# Reading side-chain replacements in a nanobody

The target is a DUF2237 domain-containing protein.

Target sequence: MISFEHSNQSTPASKSPVGQPDRNVLGGTLAPCSLDPLTGFFRDGCCRSGPDDVGVHTVCAVMTKDFLIFTVAVGNDLVTPHPEWGFAGLVAGDHWCLCAARWLEAAQAGSAPPVILEATHERSLDVIPLALLKQNAFKQA

Starting nanobody, numbered sequentially along the chain: EVQLVESGGGLVQAGESLRLSCAASGSTSSFYLAGWYRQPPGKQREGVAAIGRRGGTGYAESVKGRFAISKANAKNTVYLQMNSLRPEDTAVYYCKVSEGFKHYWGQGTQVTVSS

This is the structural model for those sequences.
């Protein structure tokens, strides 16, 4: 069965047009999110988005056990490997570019993973209030 | 205001089963998300299982295949079936339900698994 995970995974799309600088939710230059696992709508490690990214995969989040349990329960299975797509499944501690709506869904349920604000694209603000993102900012111990 | 009452905890031997129940009362008529958490002795609370409004389920790796979460919407009750229990499952188990940004916790029920 061929299945498309509609929120936080996608088959890599064609590259976005060159031109617009990518800014994070703090107004600075968008930092990379993760190269291992390799993340992002364009699979370039950055939570950049483009016209074909209907999921708005712009929130760089640090996976937690609580979030992974939650998101599977609501239909966003980020745990099951799909080697045919090059997706090994996520574990707690991995950094990943989440669909903004899936992150908000998790926040509403009290299960939001921490956010790396510097690596979270400003388009996330179309879906998520900045204050809510800041309340869930990742704090390096 | 939603109130949660857990039941079904107790002392059992390793390899045995327990079924926890969490009955919700108050103004909410259905759960958007329900889940079970546990706090082992001397450790922080950790997620165990969750069930969504449409019945999808998620589990911690340590309990996958042994525990099953379910719900009876007509009774506003969430269950955790715990099979093949191990001493490592010893903890206070808490039910949590969420509706929007409102989160409700039960008082906890003790589960003790002796070897």
């Amino acid at each position: 069965m061929i299945s498309f995970e509609h929120s936080n995974q996608s088959t890599p799309a064609s590259k976005s047009p060159v031109g617009q600088p990518d800014r994070n939710v703090l107004g600075g230059t968008l930092a990379p999110c993760s190269l291992d696992p390799l993340t992002g709508f364009f699979r370039d490690g950055c939570c950049r988005s483009g016209p074909d990214d209907v999921g708005v995969h712009t929130v760089c989040a640090v996976m937690t056990k609580d979030f992974l349990i939650f998101t599977v329960a609501v239909g966003n299975d980020l745990v099951t490997p799909h080697p045919e797509w090059g997706f090994a499944g996520l574990v707690a501690g991995d950094h990943w570019c989440l669909c903004a709506a899936r992150w908000l869904e998790a926040a509403q349920a009290g299960s939001a993973p921490p956010v790396i604000l510097e690596a979270t694209h400003e388009r996330s603000l179309d879906v998520i209030p900045l204050a809510l993102l800041k309340q869930n900012a990742f704090k390096q111990a | 205001e939603v109130q949660l009452v857990e039941s079904g905890g107790g002392l059992v031997q390793a390899g045995e089963s327990l079924r926890l129940s969490c009955a919700a009362s108050g103004s909410t008529s259905s759960f958007y998300l329900a889940g079970w958490y546990r706090q082992p002795p001397g450790k922080q609370r950790e997620g165990v299982a969750a069930i969504g409004r449409r019945g999808g389920t998620g589990y911690a790796e340590s309990v996958k295949g042994r525990f099953a979460i379910s719900k009876a919407n007509a009774k506003n009750t969430v269950y955790l079936q715990m099979n093949s229990l191990r001493p490592e499952d010893t903890a206070v188990y808490y039910c949590k339900v969420s509706e929007g940004f409102k989160h409700y916790w039960g008082q906890g029920t003790q589960v003790t698994v002796s070897s």

All structures and binding changes here are computational predictions, not measurements.

## 1. Lys96→Leu

If Lys96→Leu is made in the binder's CDR3, would you expect stronger or weaker binding? Much weaker, by prediction.

Lys96 hydrogen-bonds to the backbone of target Ala109 and Gly110, where a helix gives way to a loop. Leucine's side chain cannot donate such bonds, which may be why the variant has no reliable placement on the target. The starting design remains the template, the best design so far and the basis for further replacements.

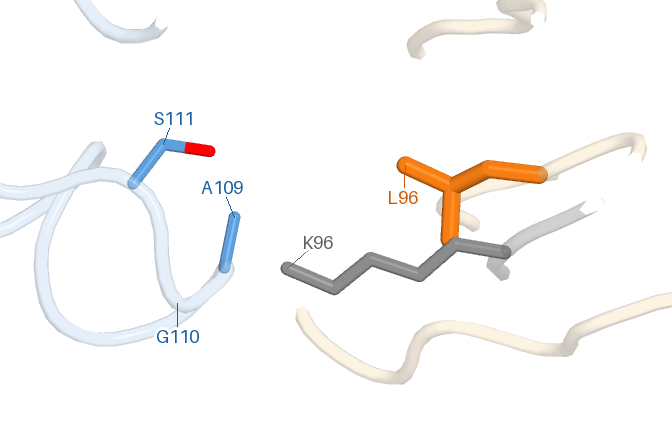
Lys96→Leu is shown with the old side chain gray, the new one orange, and target Ala109, Gly110 and Ser111 blue. Each close-up shows one of several predicted models, with close polar atoms joined by dashes; the discussion ignores those that don't recur across predictions.

## 2. Ala50→Val

Suppose Ala50→Val is introduced into CDR2: what happens to binding? It is predicted to weaken.

Ala50 only grazes target Ile69 and Ala73, whereas valine rests against Ile69. However, binder Tyr37 loses its hydrogen bond and packing with target Asp66, which bonds to the backbone of binder Gly47 instead. The new contacts apparently fail to repay that loss, and the template keeps Ala50.

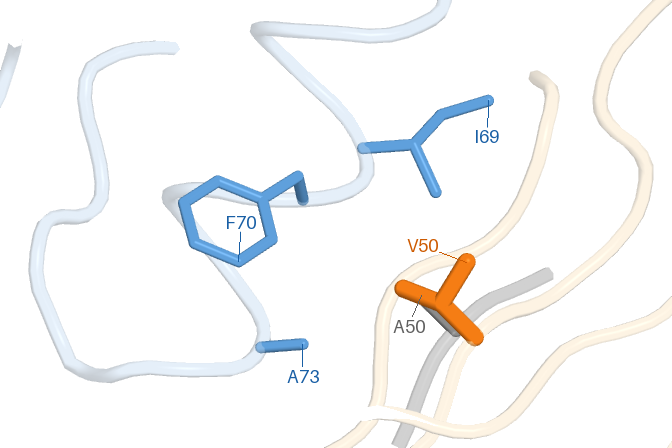
Ala50→Val is shown beside target Ile69, Phe70 and Ala73.

## 3. Ser98→Ala

Does Ser98→Ala in CDR3 reduce the binder's hold on the target? No, the modelled hold becomes firmer.

Ser98 lies against target Ala109 and hydrogen-bonds to its backbone. Alanine gives up the bond but keeps the packing, while binder His103 gains hydrogen bonds to the backbone of target Gln108 and Gly110. Removing the hydroxyl may let CDR3 settle more favorably around the helix end. Ala98 joins the template.

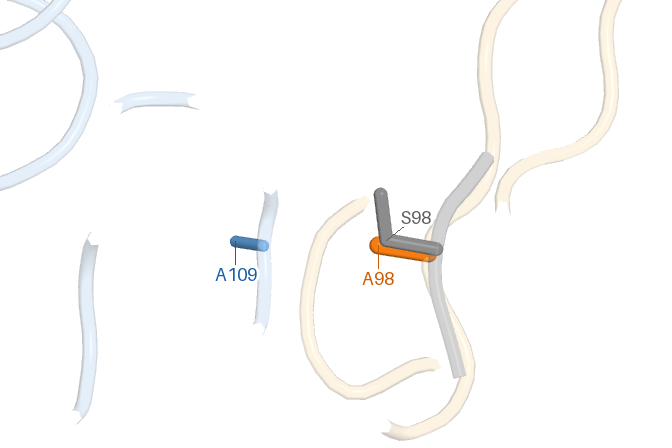
Ser98→Ala is shown beside target Ala109.

## 4. Phe101→Leu

Is the Phe101→Leu variant going to bind the target worse? Yes, far worse in the prediction.

In CDR3, Phe101 nestles against target Ala107, Gln108 and Leu132. With leucine, no dependable bound arrangement emerges. Leucine is hydrophobic too, so the patch seems to need the reach or flat face of the ring. The template retains Phe101.

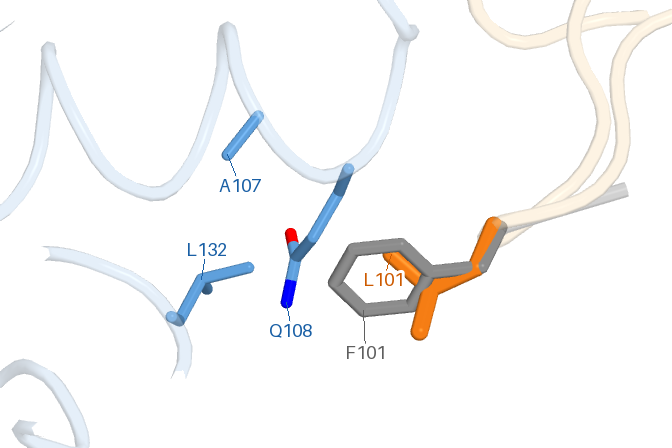
Phe101→Leu is shown with target Ala107, Gln108 and Leu132.

## 5. Gly58→Ile

After the Gly58→Ile replacement in CDR2, does binding go down? Yes, predicted binding drops sharply.

Gly58 skims Ile69, Val72 and Ala73 on a target helix. Such light contact need not mean there is a cavity to fill: isoleucine may crowd the helix or disturb a backbone shape that relies on glycine. The variant cannot be placed with confidence, so the cause is uncertain, and the template stands.

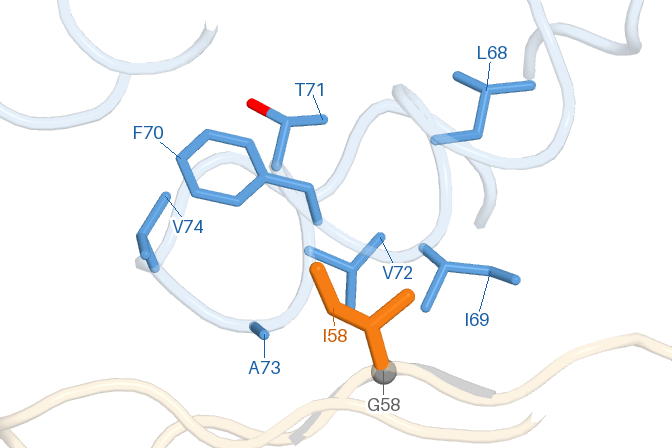
The Gly58→Ile variant is laid onto the earlier design's pose, beside target Leu68 through Val74.

## 6. Gly100→Asp

If Gly100→Asp is made in CDR3, would you call the result a stronger or weaker binder? A far weaker one, as computed.

Gly100 makes only glancing contact with target Gln108 and Ala109, and the aspartate variant yields no trustworthy complex. One possibility is that glycine's flexibility helps the loop present neighboring Phe101, though the added charge could also matter. Glycine stays in the template.

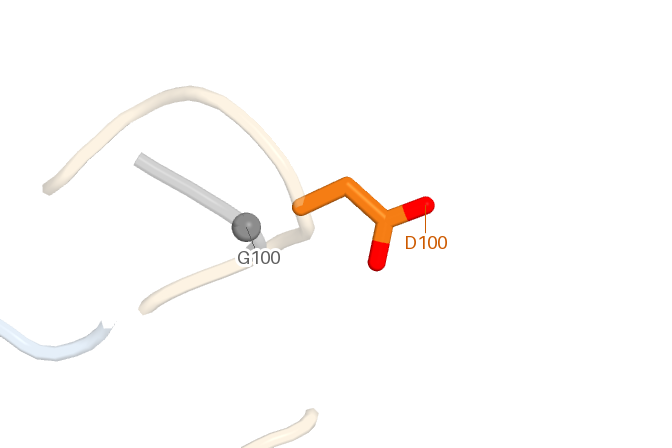
The Gly100→Asp variant is laid onto the earlier design's pose, with no target residue close enough to draw.

## 7. Phe101→Val

Suppose the binder receives Phe101→Val: how does its binding respond? It is expected to weaken greatly.

Valine is shorter than leucine and probably cannot span the surface that the CDR3 ring covers on target Ala107, Gln108 and Leu132. As with leucine on this template, no convincing binding position is found. The template is unchanged.

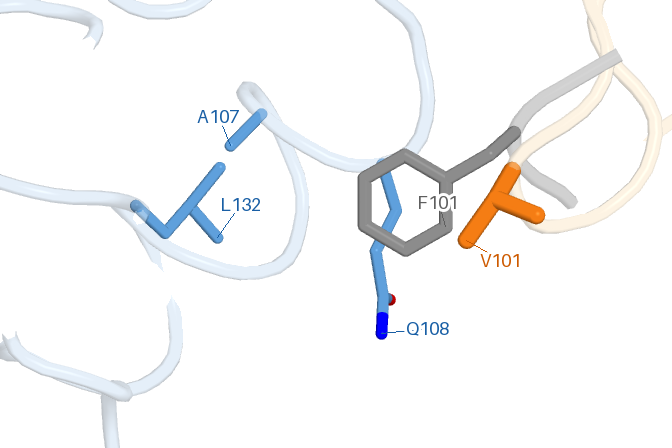
Phe101→Val is shown with target Ala107, Gln108 and Leu132.

## 8. Gly52→Ala

Does Gly52→Ala in CDR2 loosen the binder's grip? No, the predicted grip tightens.

Gly52 merely brushes target Ala73 and Val74, while alanine's methyl group sits against Val74. Binder Tyr32 also gains contact with Val74, although binder Leu33 loses a contact with target Ala109. Better hydrophobic packing around Val74 plausibly outweighs that loss. The template now carries Ala52 along with Ala98.

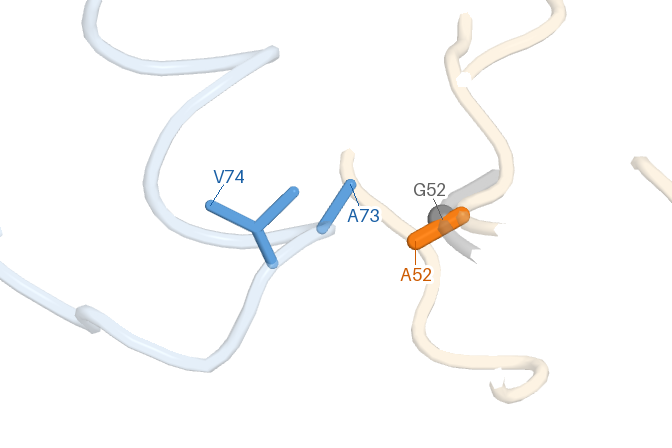
Gly52→Ala is shown beside target Ala73 and Val74.

## 9. Glu99→Arg

Will the Glu99→Arg variant bind the target less well? Yes, its computed binding is worse.

Neither side chain keeps a steady contact with the target from this CDR3 position. Elsewhere, binder Tyr32 and Leu33 gain packing against target Ala109, and binder His103 against target Gly110. These gains do not explain the decline, and any role for the charge reversal is conjecture. The template keeps Glu99.

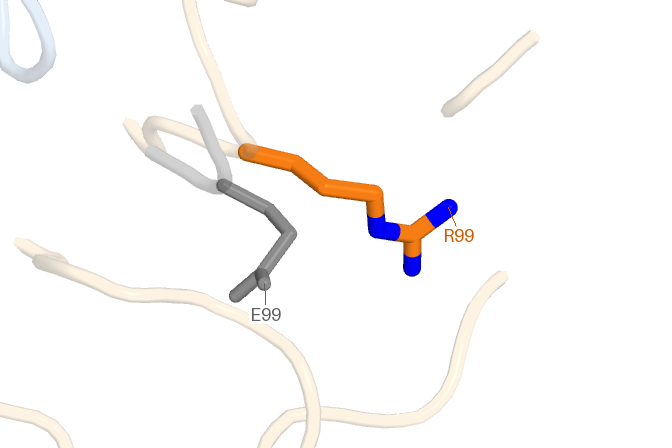
Glu99→Arg is shown with no target residue near enough to draw.

## 10. Thr28→Ile

After Thr28→Ile in CDR1, does binding fall? No, it is predicted to rise instead.

The replacement exchanges a small polar side chain for a larger hydrophobic one, but neither has a lasting contact with the target. The contacts offer no explanation for the improvement. Ile28 enters the template alongside Ala52 and Ala98.

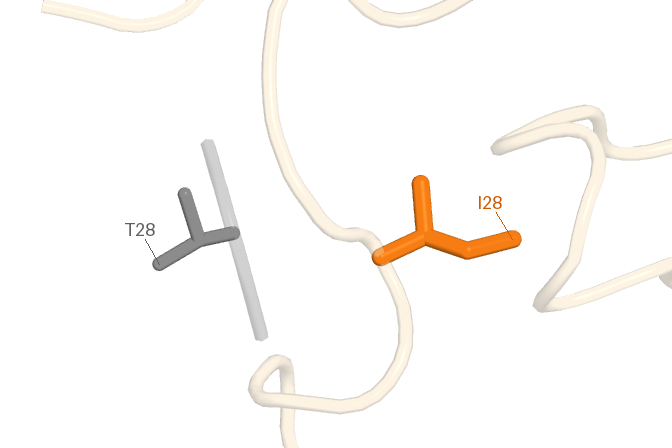
Thr28→Ile is shown with the old binder laid onto the new pose and no target residue close enough to draw.

## 11. Leu33→Met

With Leu33→Met in CDR1, would you expect a stronger or weaker binder? Weaker, according to the prediction.

Both side chains lean on target Phe70. In the variant, binder Lys96 also picks up a hydrogen bond to the backbone of target Gly110, and binder His103 packs against that glycine. The contacts alone do not account for the result, though methionine's greater flexibility may make it costlier to hold in place. Leu33 remains in the template.

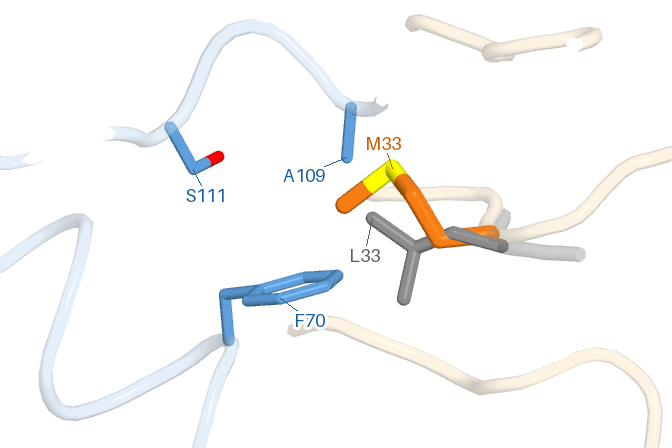
Leu33→Met is shown with target Phe70, Ala109 and Ser111.

## 12. Gly58→Phe

Suppose Gly58→Phe is introduced into CDR2: what becomes of binding? Modelled binding weakens severely.

A large ring now occupies the spot where glycine passes close to target Ile69, Val72 and Ala73. Those neighbors are hydrophobic, yet no reliable complex results. As with isoleucine, matching their chemistry seems to matter less than space or backbone shape. The template keeps Gly58.

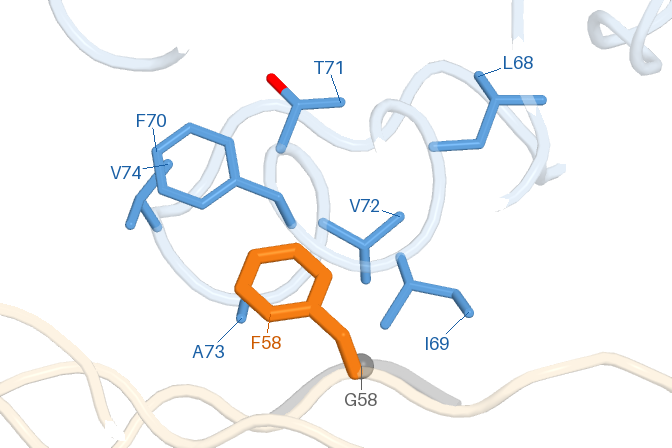
The Gly58→Phe variant is laid onto the earlier design's pose, beside target Leu68 through Val74.

## 13. Ala98→Val

Does Ala98→Val in CDR3 reduce how well the binder holds on? Yes, the predicted hold is greatly reduced.

Valine still meets target Ala109, as alanine does. However, binder Phe101 loses contact with target Ala107 and Leu132, and binder His103 loses its hydrogen bond to the backbone of target Gly110. The branched side chain probably shifts the loop out of place. Alanine, smaller than either serine or valine, stays in the template.

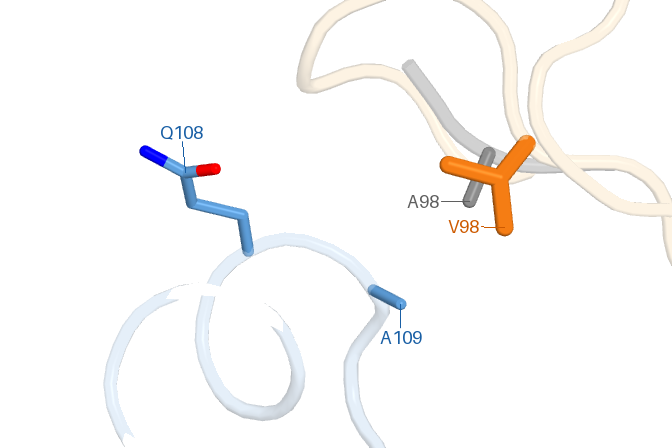
Ala98→Val is shown beside target Gln108 and Ala109.

## 14. Gly58→Tyr

Is the Gly58→Tyr variant going to bind worse? Yes, it is computed to bind much worse.

Tyrosine offers a hydroxyl as well as a ring, but glycine's faint contact with target Ile69, Val72 and Ala73 again gives way to an uncertain placement. The polar tip apparently does nothing to offset the added bulk in CDR2. The template stays as it is.

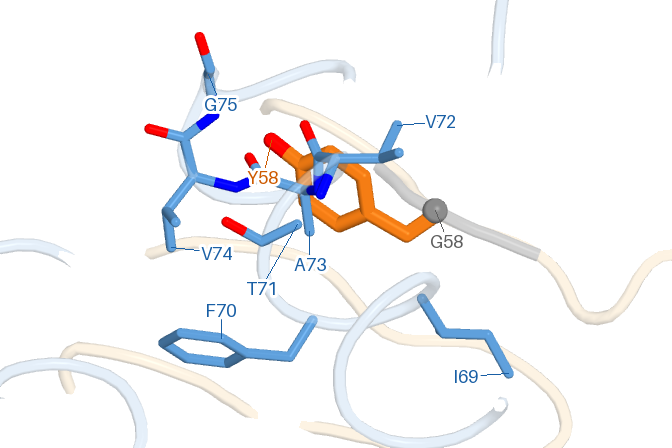
The Gly58→Tyr variant is laid onto the earlier design's pose, beside target Ile69 through Gly75.

## 15. Tyr32→Lys

After Tyr32→Lys in CDR1, does binding decrease? Yes, the predicted decrease is large.

Tyr32 lies against target Phe70 and Val74 while hydrogen-bonding to target Glu105. Lysine packs against Glu105 and forms a salt bridge with it, but gives up the hydrophobic contacts. The charge pair appears to be a poor substitute for the ring's packing, and the template retains Tyr32.

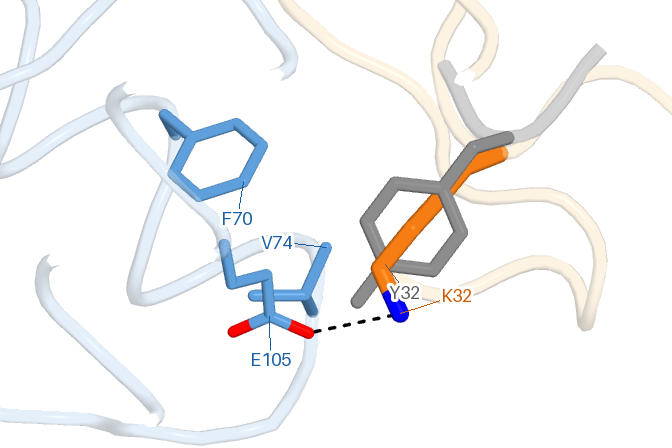
Tyr32→Lys is shown with target Phe70, Val74 and Glu105.

## 16. Gly58→Thr

If Gly58→Thr is made in CDR2, is the result a stronger or weaker binder? Far weaker, as modelled.

Even this modest, polar side chain leaves the binder without a credible position, where glycine lightly meets target Ile69, Val72 and Ala73. Isoleucine, phenylalanine, tyrosine and threonine all fare badly despite their different chemistry, suggesting a need for glycine's tiny size or backbone freedom. Gly58 stays in the template.

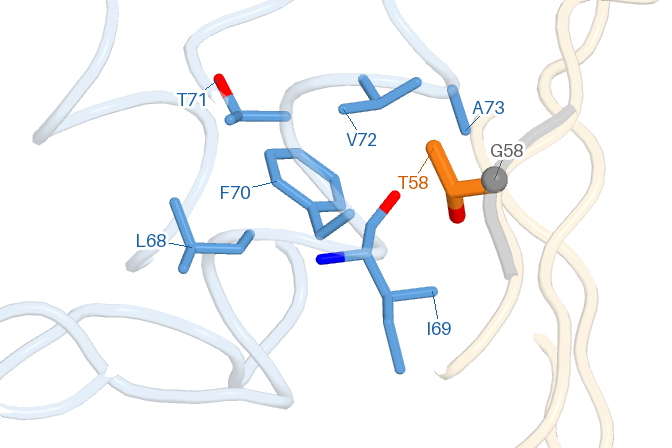
The Gly58→Thr variant is laid onto the earlier design's pose, beside target Leu68 through Ala73.

## 17. Tyr32→Val

Suppose Tyr32→Val is introduced into CDR1: what happens to binding? It is predicted to weaken greatly.

Valine touches target Ala109, and binder Lys96 gains a hydrogen bond to the backbone of target Gly110. Gone are tyrosine's packing with target Phe70 and Val74 and its bond to target Glu105. Together with the lysine variant, this suggests that the site favors a ring able to reach the hydrophobic patch. The template is unchanged.

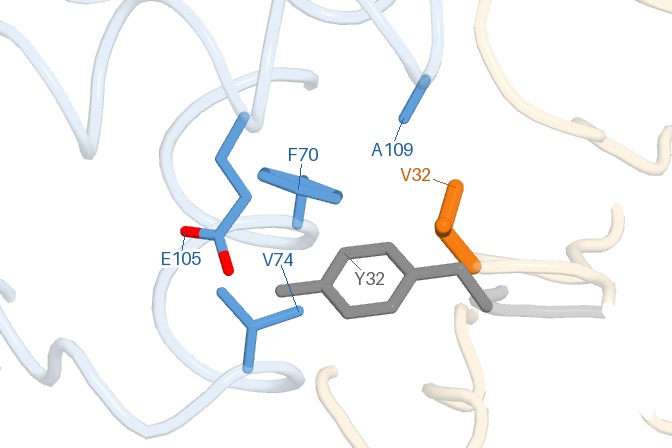
Tyr32→Val is shown with target Phe70, Val74, Glu105 and Ala109.

## 18. Phe101→Leu

Does Phe101→Leu reduce the binder's hold now that the template includes Ile28 and Ala52? Yes, the computed hold is again far weaker.

This time the variant can be placed on the target. Leucine keeps the ring's contact with target Gln108 but misses Ala107 and Leu132, while binder Tyr32 gains packing against target Ala109. This supports the inference that smaller aliphatic side chains cover too little of the patch. Phe101 is retained.

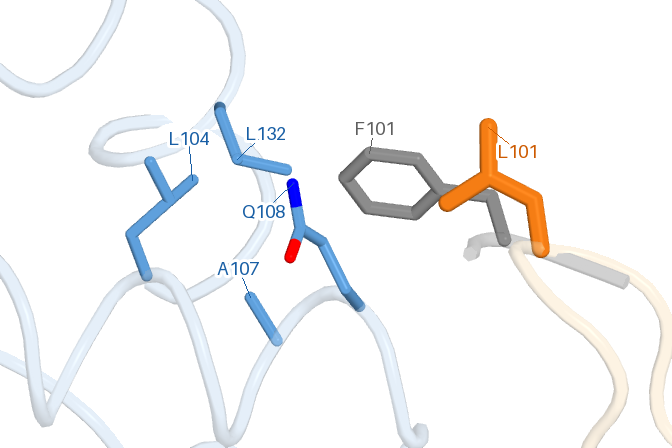
Phe101→Leu is shown with target Leu104, Ala107, Gln108 and Leu132.

## The resulting design

The best design overall carries Thr28→Ile/Gly52→Ala/Ser98→Ala. It is predicted to bind far better than the starting nanobody, and its interface is modelled with confidence.

Final sequence: EVQLVESGGGLVQAGESLRLSCAASGSISSFYLAGWYRQPPGKQREGVAAIARRGGTGYAESVKGRFAISKANAKNTVYLQMNSLRPEDTAVYYCKVAEGFKHYWGQGTQVTVSS

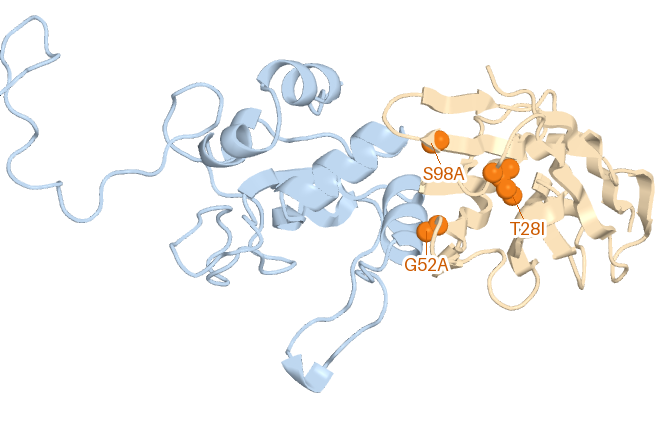
The whole final complex is shown with the target pale blue, the binder pale orange, and the side chains that differ from the start as orange spheres.

## What this target wants from a binder

The predictions favor aromatic side chains at binder positions 32 and 101. Tyr32 joins hydrophobic packing on target Phe70 and Val74 to a hydrogen bond with Glu105, and Phe101 covers target Ala107, Gln108 and Leu132. Beside Tyr32, leucine at position 33 suits target Phe70 better than methionine does.

The favored polar contacts run from binder Lys96 to the backbone of target Ala109, from binder His103 to the backbone of target Gln108 and Gly110, and from framework Tyr37 to target Asp66. Of these binder residues, only Lys96 is tested directly.

Small residues are preferred around these anchors: alanine at binder positions 50, 52 and 98, and glycine at 58 and 100. The predictions also favor isoleucine over threonine at 28 and glutamate over arginine at 99, for reasons the contacts do not reveal.

They argue against removing the ring at binder position 32 or 101, trading Lys96's hydrogen bonding for a hydrophobic side chain, putting valine at 50 or 98, and adding bulk at 58 or aspartate at 100.